Designing a minibinder for a purine nucleoside phosphorylase

The target is a purine nucleoside phosphorylase from Myxococcia, possibly just one domain of it.

Target sequence: MTVELTQEERLAALREASVVLVSACLFGEACRYDGKSKGSNPVMRALEGKELVPVCPETGAGLGIPRPAVELRGGTGEAVLAGQAQAVVAATGDDRTAAFRYGAELALEAVKRFGVKVAVLKERSPSCGSQGTHVNGQVVRGRGVTAALLHSAGVIILSDEEL

The starting design is a helical minibinder of 77 residues: MDLKLFERHYNRTQRRIQRYMEKYKKTGDKKDLEDILFYLKRLVSFMRLYYNSEDFDKEVFNKAKNQVIEIYKSVLQ

In silico complex, binder last:
């Protein structure tokens, strides 16, 4: 049985971290599928004084802005990484699994390159969601593809909504 | 992002850009230019977050905008 860290333990890790991987839209990059950005005072306060390593797995994988919304089918991010589920365009079913896996690998490469131990990721994303992600048209408990890969590599993940 | 958080994040990043600009002056290295442009994008992102702040100060915003423009002009010569 793997022991998961509590929220307080993950928050403590963030407080101690000097380098943090961050979903790029959380500090104002307009890289979401709809071309918008996301950010908040709690998130920016928690990131103050830290080296910020941006990640946008979807644009890093060459997907455009704007782009159609993607959902997972057949499972959450772990299932996608295991080859048991897919990432697809919600409206059309067009397969984006390879792009999502590649984007996750780019995030992991950044973790290794910059010695990242803690990430703050955008919640309810098929790539970055850490407590909820889109599966079969609904937000379910689980990880997106990038969050799943980073978690398996030992990265401590906080949702933007936990801060 | 409120004014205080904006100024702190912006100024930290601006100081980093100044160090890369000094290095670029010595080296002329394309990688140093790429780093400058990377962090300029981050300043713009912070400005985007600040623009809709309840404590928005037009003079602070315009000063930040002008600094970004001047850096672009400086490195594109």

The site on the target includes Phe27, Met44 and Phe114, a strand running through Glu51, Val53 and Pro54, and the charged residues Glu29, Arg45, Glu48 and Arg113. All structures here are computed, and each verdict on binding is a prediction from a modelled interface rather than a measurement. Every variant is built on and compared with the reference, the best design so far.

1. What does p.Arg8His/p.Leu49Met do to the starting design? Computed binding goes down. In the reference, binder Arg8 forms a salt bridge with target Glu48, and binder Leu49 rests against target Phe27, Gly28 and Met44. The variant cannot be placed reliably, so its new contacts are unknown.

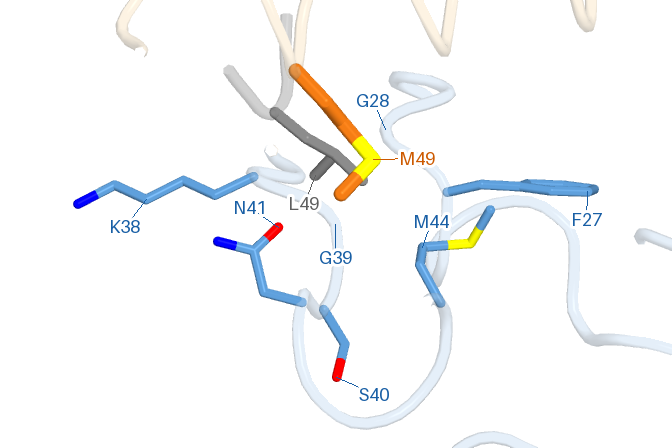
Position 49 in p.Leu49Met near target Phe27, Gly28 and Met44, with the old side chain gray, the new one orange and target residues blue. Here and below, any dashes link polar atoms that lie close in one sampled model; only those that persist from model to model count as bonds in the text.

2. How does p.Arg12Gln/p.Ser45Tyr fare? The modelled interface deteriorates sharply, leaving no trustworthy pose. Binder Arg12 normally hydrogen-bonds to the backbone of target Gly49, while binder Ser45 nestles against target Phe27, Gly28 and Glu29. A tyrosine ring may be too bulky there, though either change could be responsible.

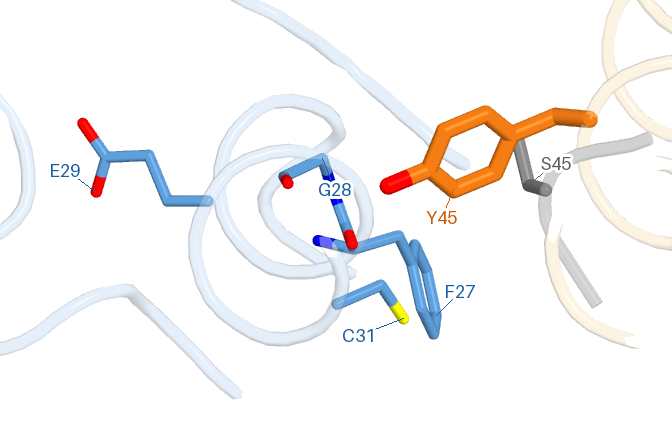
The change p.Ser45Tyr beside target Phe27, Gly28 and Glu29.

3. What about p.Asp2Glu/p.Arg8Ser, near the binder's amino terminus? Computed binding goes up. Binder Glu2 keeps the backbone hydrogen bond to target Asn41 and, being one carbon longer, reaches target Arg45 for a salt bridge. Binder Ser8 replaces the salt bridge to target Glu48 with a hydrogen bond. The new ion pair plausibly helps, but the two changes share the credit, and both enter the reference.

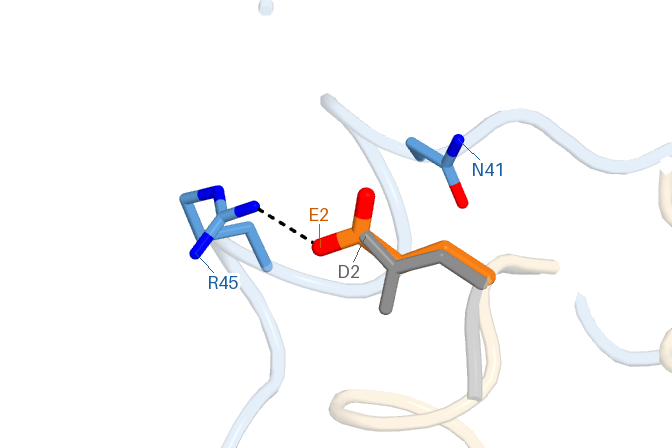
The change p.Asp2Glu with target Asn41 and Arg45.

4. Does p.Ser45Asp/p.Leu49Phe suit the second helix? It is computed to be unfavorable. Binder Asp45 puts a negative charge close to target Glu29, where repulsion is likely. Binder Phe49 touches target Gly28 and Gly39 but loses the leucine's hydrophobic partners, Phe27 and Met44. A new salt bridge from binder Asp35 to target Arg113 apparently cannot compensate.

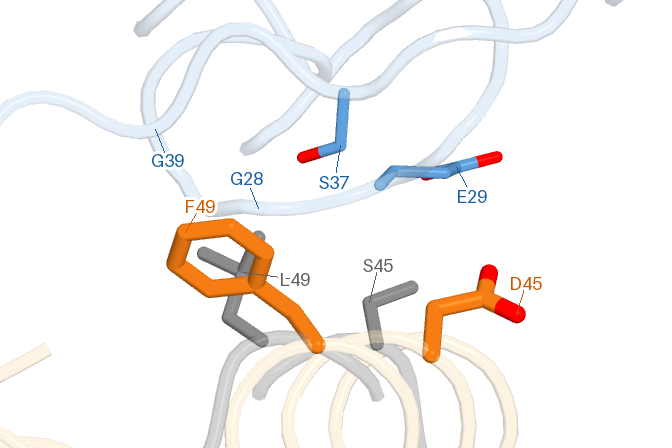
The changes p.Ser45Asp/p.Leu49Phe near target Gly28, Glu29 and Gly39, with the old binder laid onto the new pose.

5. Where does p.Glu2Asp/p.Leu49Ile lead? Computed binding goes down steeply, and the pose is too uncertain to read. Aspartate restores the starting residue, which made no bridge to target Arg45. Isoleucine branches closer to the backbone than leucine and may fit less well against target Phe27 and Met44.

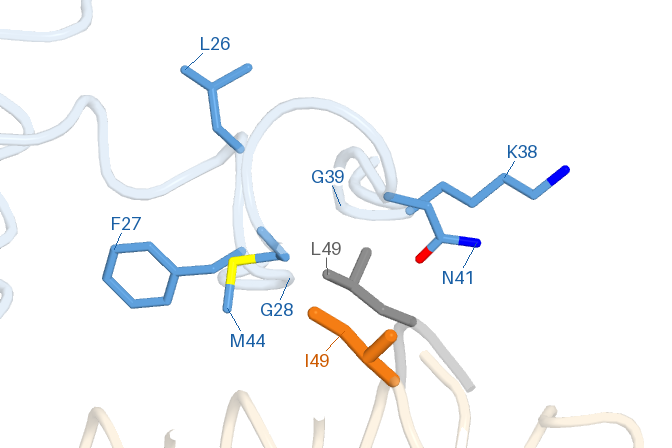
The change p.Leu49Ile among target Phe27, Gly28 and Met44.

6. What follows from p.Leu5Tyr/p.Ser8Thr in the first helix? The pair is computed to be highly unfavorable. Binder Leu5 lies against target Asn41, Met44 and Arg45, and binder Ser8 hydrogen-bonds to target Glu48. Both replacements add bulk, so crowding is possible, but there is no dependable pose to show it.

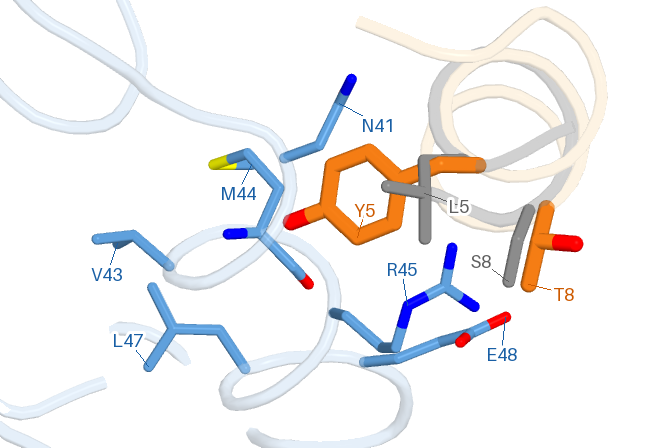
The changes p.Leu5Tyr/p.Ser8Thr near target Met44, Arg45 and Glu48, with the variant laid onto the earlier design's pose.

7. What happens when p.Tyr39Phe removes a single hydroxyl? The modelled interface improves. Binder Tyr39 hydrogen-bonds to target Glu51, whereas Phe39 settles against target Val53 and Phe114. Binder Arg16 also gains a hydrogen bond to the backbone of target Leu52, although a few contacts elsewhere lapse. A nonpolar ring on a nonpolar patch seems worth more than the lost hydrogen bond. This variant becomes the reference.

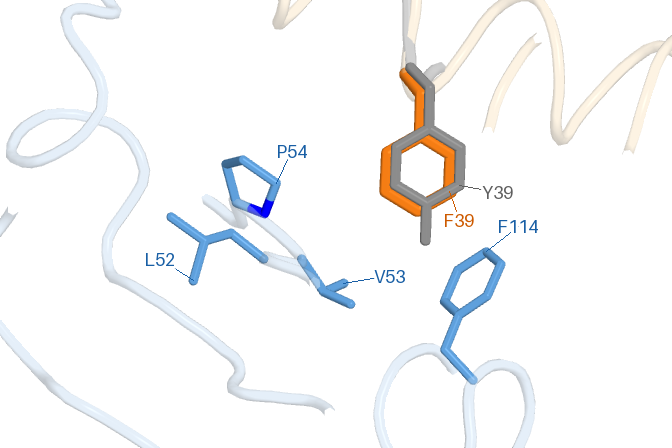
The change p.Tyr39Phe with target Val53 and Phe114, the old binder laid onto the new pose.

8. How does the first helix take p.Arg16Gln/p.Tyr20Ser? Computed binding goes down a long way. Binder Gln16 still touches target Glu51 but lacks the arginine's salt bridge to it and its hydrogen bond to the target Leu52 backbone. Binder Ser20 loses the tyrosine's contact with target Phe114, and binder Phe39 slips off target Val53. Polar and hydrophobic support disappear together, and either loss could matter.

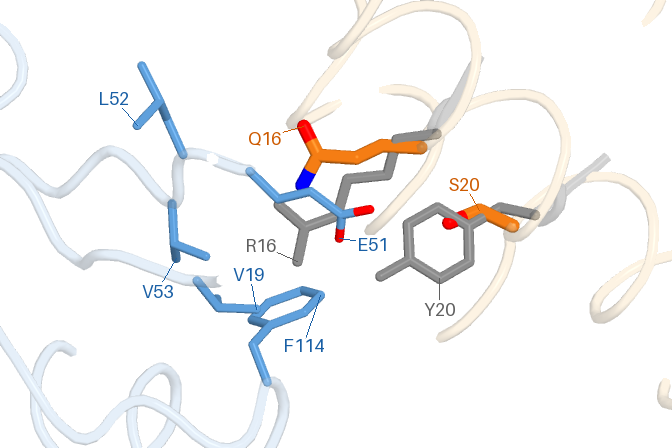
The changes p.Arg16Gln/p.Tyr20Ser with target Glu51, Leu52 and Phe114.

9. What is the effect of p.Leu5Ile/p.Leu49Lys? The modelled interface deteriorates severely, and no convincing pose emerges. In the reference, binder Leu5 covers target Asn41, Met44 and Arg45, while binder Leu49 now lies on target Gly28 and Gly39. Altered branching at the first position or a new charge at the second could disturb the fit.

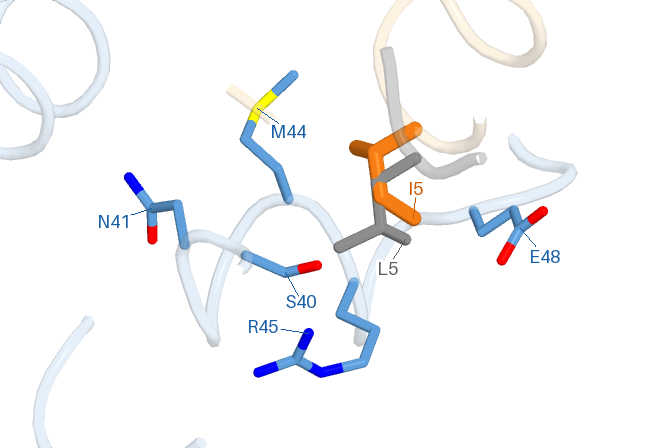
The change p.Leu5Ile near target Asn41, Met44 and Arg45.

10. And the neighboring changes p.Arg12Met/p.Thr13Tyr? Together they are computed to be favorable. Binder Met12 stays against target Gly49 but gives up the arginine's other contacts, including a hydrogen bond to the Gly49 backbone and a salt bridge to target Glu51. Binder Thr13 only grazes target Phe27, and Tyr13 only grazes target Pro54. Binder Met1 regains target Met44 and binder His9 meets target Phe27, yet the contacts offer no clear explanation. Both changes are carried forward.

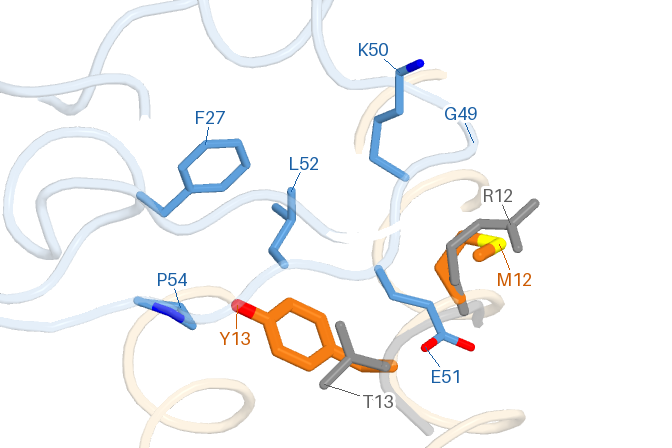
The changes p.Arg12Met/p.Thr13Tyr with target Phe27, Gly49, Glu51 and Pro54.

11. Does p.Lys41Asn/p.Ser45Asn make a difference? Computed binding stays about level. Binder position 41 has no lasting contact with either side chain, and binder Asn45 leans on target Glu29 as the serine does. With so little altered there, the result is unsurprising, and the reference stands.

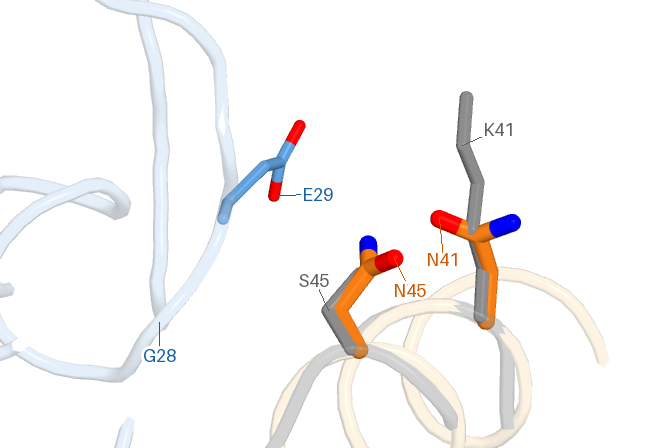
The changes p.Lys41Asn/p.Ser45Asn near target Gly28 and Glu29.

12. What if the pairing is p.Ser45Asn/p.Ser74Lys? The modelled interface is essentially unchanged, so neither change is kept. This time binder Asn45 hydrogen-bonds to target Glu29, while binder position 74, in the third helix, makes no consistent contact before or after. An extra hydrogen bond need not bring a gain, perhaps because water serves the same groups equally well.

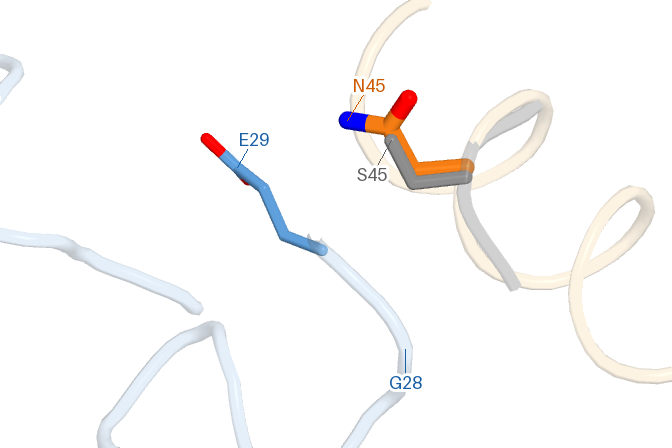
The change p.Ser45Asn beside target Gly28 and Glu29.

13. What comes of p.Arg42Ala/p.Phe46His? Computed binding goes down. Binder Ala42 still touches target Pro54 but cannot make the arginine's hydrogen bond to its backbone. Binder His46 hardly reaches target Phe27 and Met44, both of which the phenylalanine covers. A smaller, more polar ring probably suits that greasy surface less well, though the two losses cannot be separated.

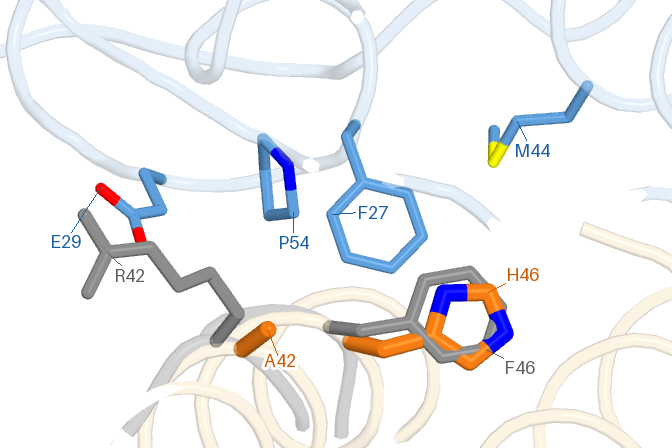
The changes p.Arg42Ala/p.Phe46His with target Phe27, Met44 and Pro54.

14. How does p.Met12Tyr/p.Arg19Lys compare? It is computed to be strongly unfavorable. Binder Tyr12 lies against target Glu51 instead of Gly49. Binder Lys19 keeps a positive charge but loses the arginine's salt bridge to that glutamate. Lysine's shorter reach may be the reason, or the new ring may get in the way.

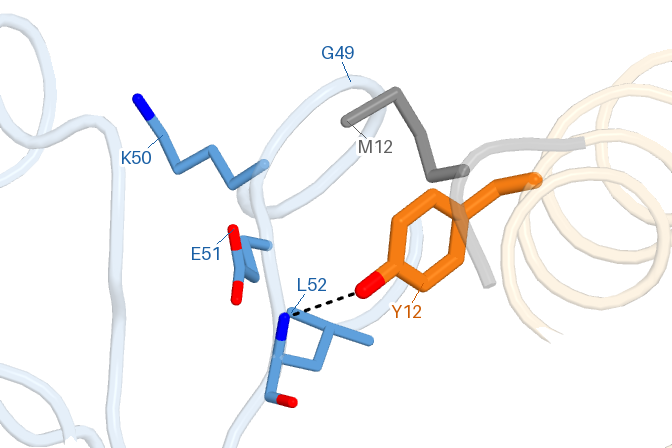
The change p.Met12Tyr along target Gly49, Lys50 and Glu51.

15. What does p.Phe38Tyr/p.Ser45Leu bring? Computed binding holds roughly steady. Binder Tyr38 exchanges the phenylalanine's contact with target Val53 for a hydrogen bond to the target Pro54 backbone. Binder Arg42 gives up its own bond to that backbone and pairs with target Glu29, which binder Leu45 touches much as serine does. The trades appear to cancel, and the reference is retained.

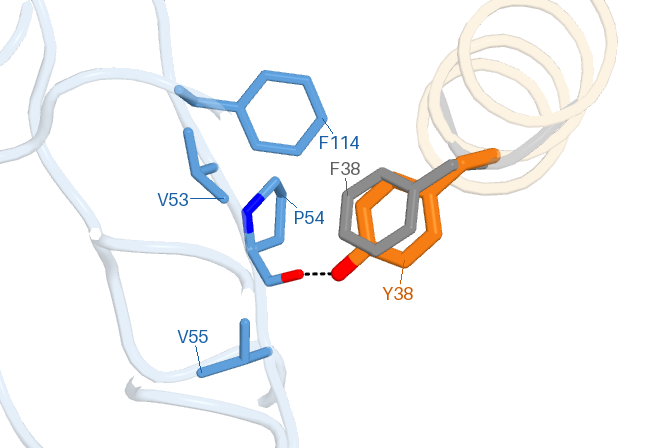
The change p.Phe38Tyr beside target Val53 and Pro54.

16. What does p.Phe39Ile do on its own? The modelled interface deteriorates greatly. Binder Ile39 keeps no stable hold on target Val53 or Phe114, and a new salt bridge from binder Arg42 to target Glu29 does not make up for it. Taken with the tyrosine result, this suggests that the position needs both the reach of a ring and a nonpolar tip.

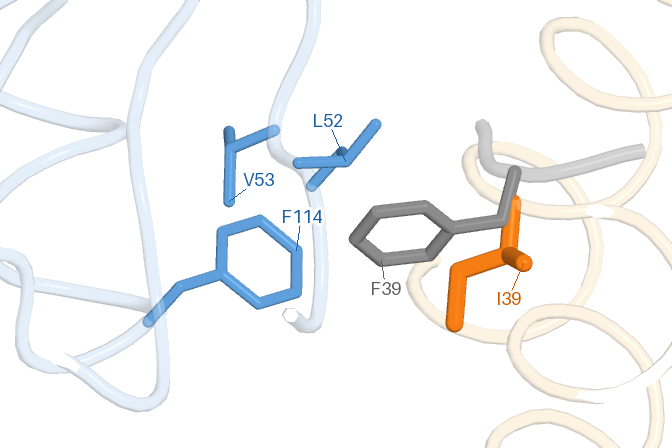
The change p.Phe39Ile with target Leu52, Val53 and Phe114.

17. What is the verdict on p.Met1Gln/p.Arg19Ile? Computed binding goes down heavily. Binder Gln1 loses the methionine's contact with target Met44, binder Ile19 cannot bridge to target Glu51, and binder Arg16 lets go of the target Leu52 backbone. Both replacements of Arg19 thus accompany a large predicted loss, which points to its importance, although neither is tested alone.

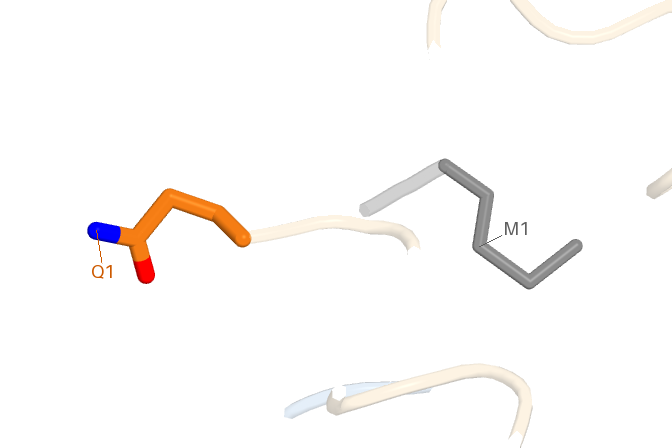
The change p.Met1Gln, with the old binder laid onto the new pose and no target residue close enough to be drawn.

The best design overall is variant 10, which carries p.Asp2Glu/p.Arg8Ser/p.Arg12Met/p.Thr13Tyr/p.Tyr39Phe. Its computed binding is far above that of the starting design, and its interface is predicted with confidence.

Final sequence: MELKLFESHYNMYQRRIQRYMEKYKKTGDKKDLEDILFFLKRLVSFMRLYYNSEDFDKEVFNKAKNQVIEIYKSVLQ

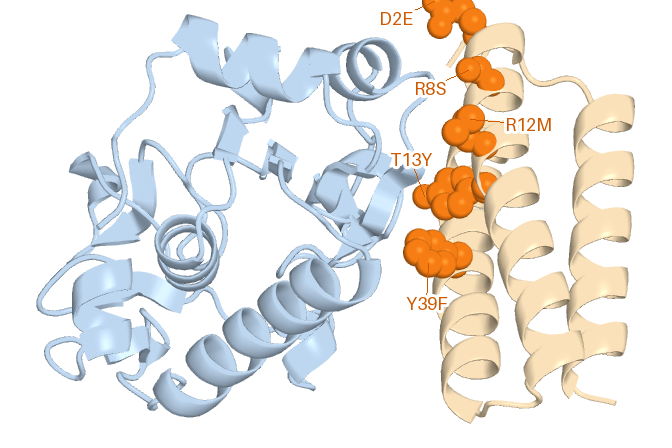
The whole final complex, with the target pale blue, the binder pale orange and side chains that differ from the start as orange spheres.

What, then, does this target want from a binder? The predictions favor nonpolar cover on two patches. Target Val53 and Phe114 take the binder's aromatic Phe38, Phe39 and Tyr20, with phenylalanine at 39 the best supported choice because it is tested alone. The patch around target Phe27 and Met44 takes binder Met1, Leu5, His9, Phe46 and Leu49. Every variant replacing either leucine fares worse in the models, though always alongside a second change.

Around these patches, the predictions favor long, complementary charges: binder Arg16 and Arg19 for target Glu51, Glu2 for target Arg45, and Asp35 for target Arg113. Binder Arg16 and Arg42 also hydrogen-bond to the target's backbone, binder Ser8 suits target Glu48, and the Met12 and Tyr13 pair is favored for reasons that remain unclear. Binder position 45 tolerates serine, asparagine or leucine. The models argue against tyrosine or isoleucine at binder position 39 and, more tentatively, against an acid or a bulky ring at 45 or the loss of the arginines facing target Glu51.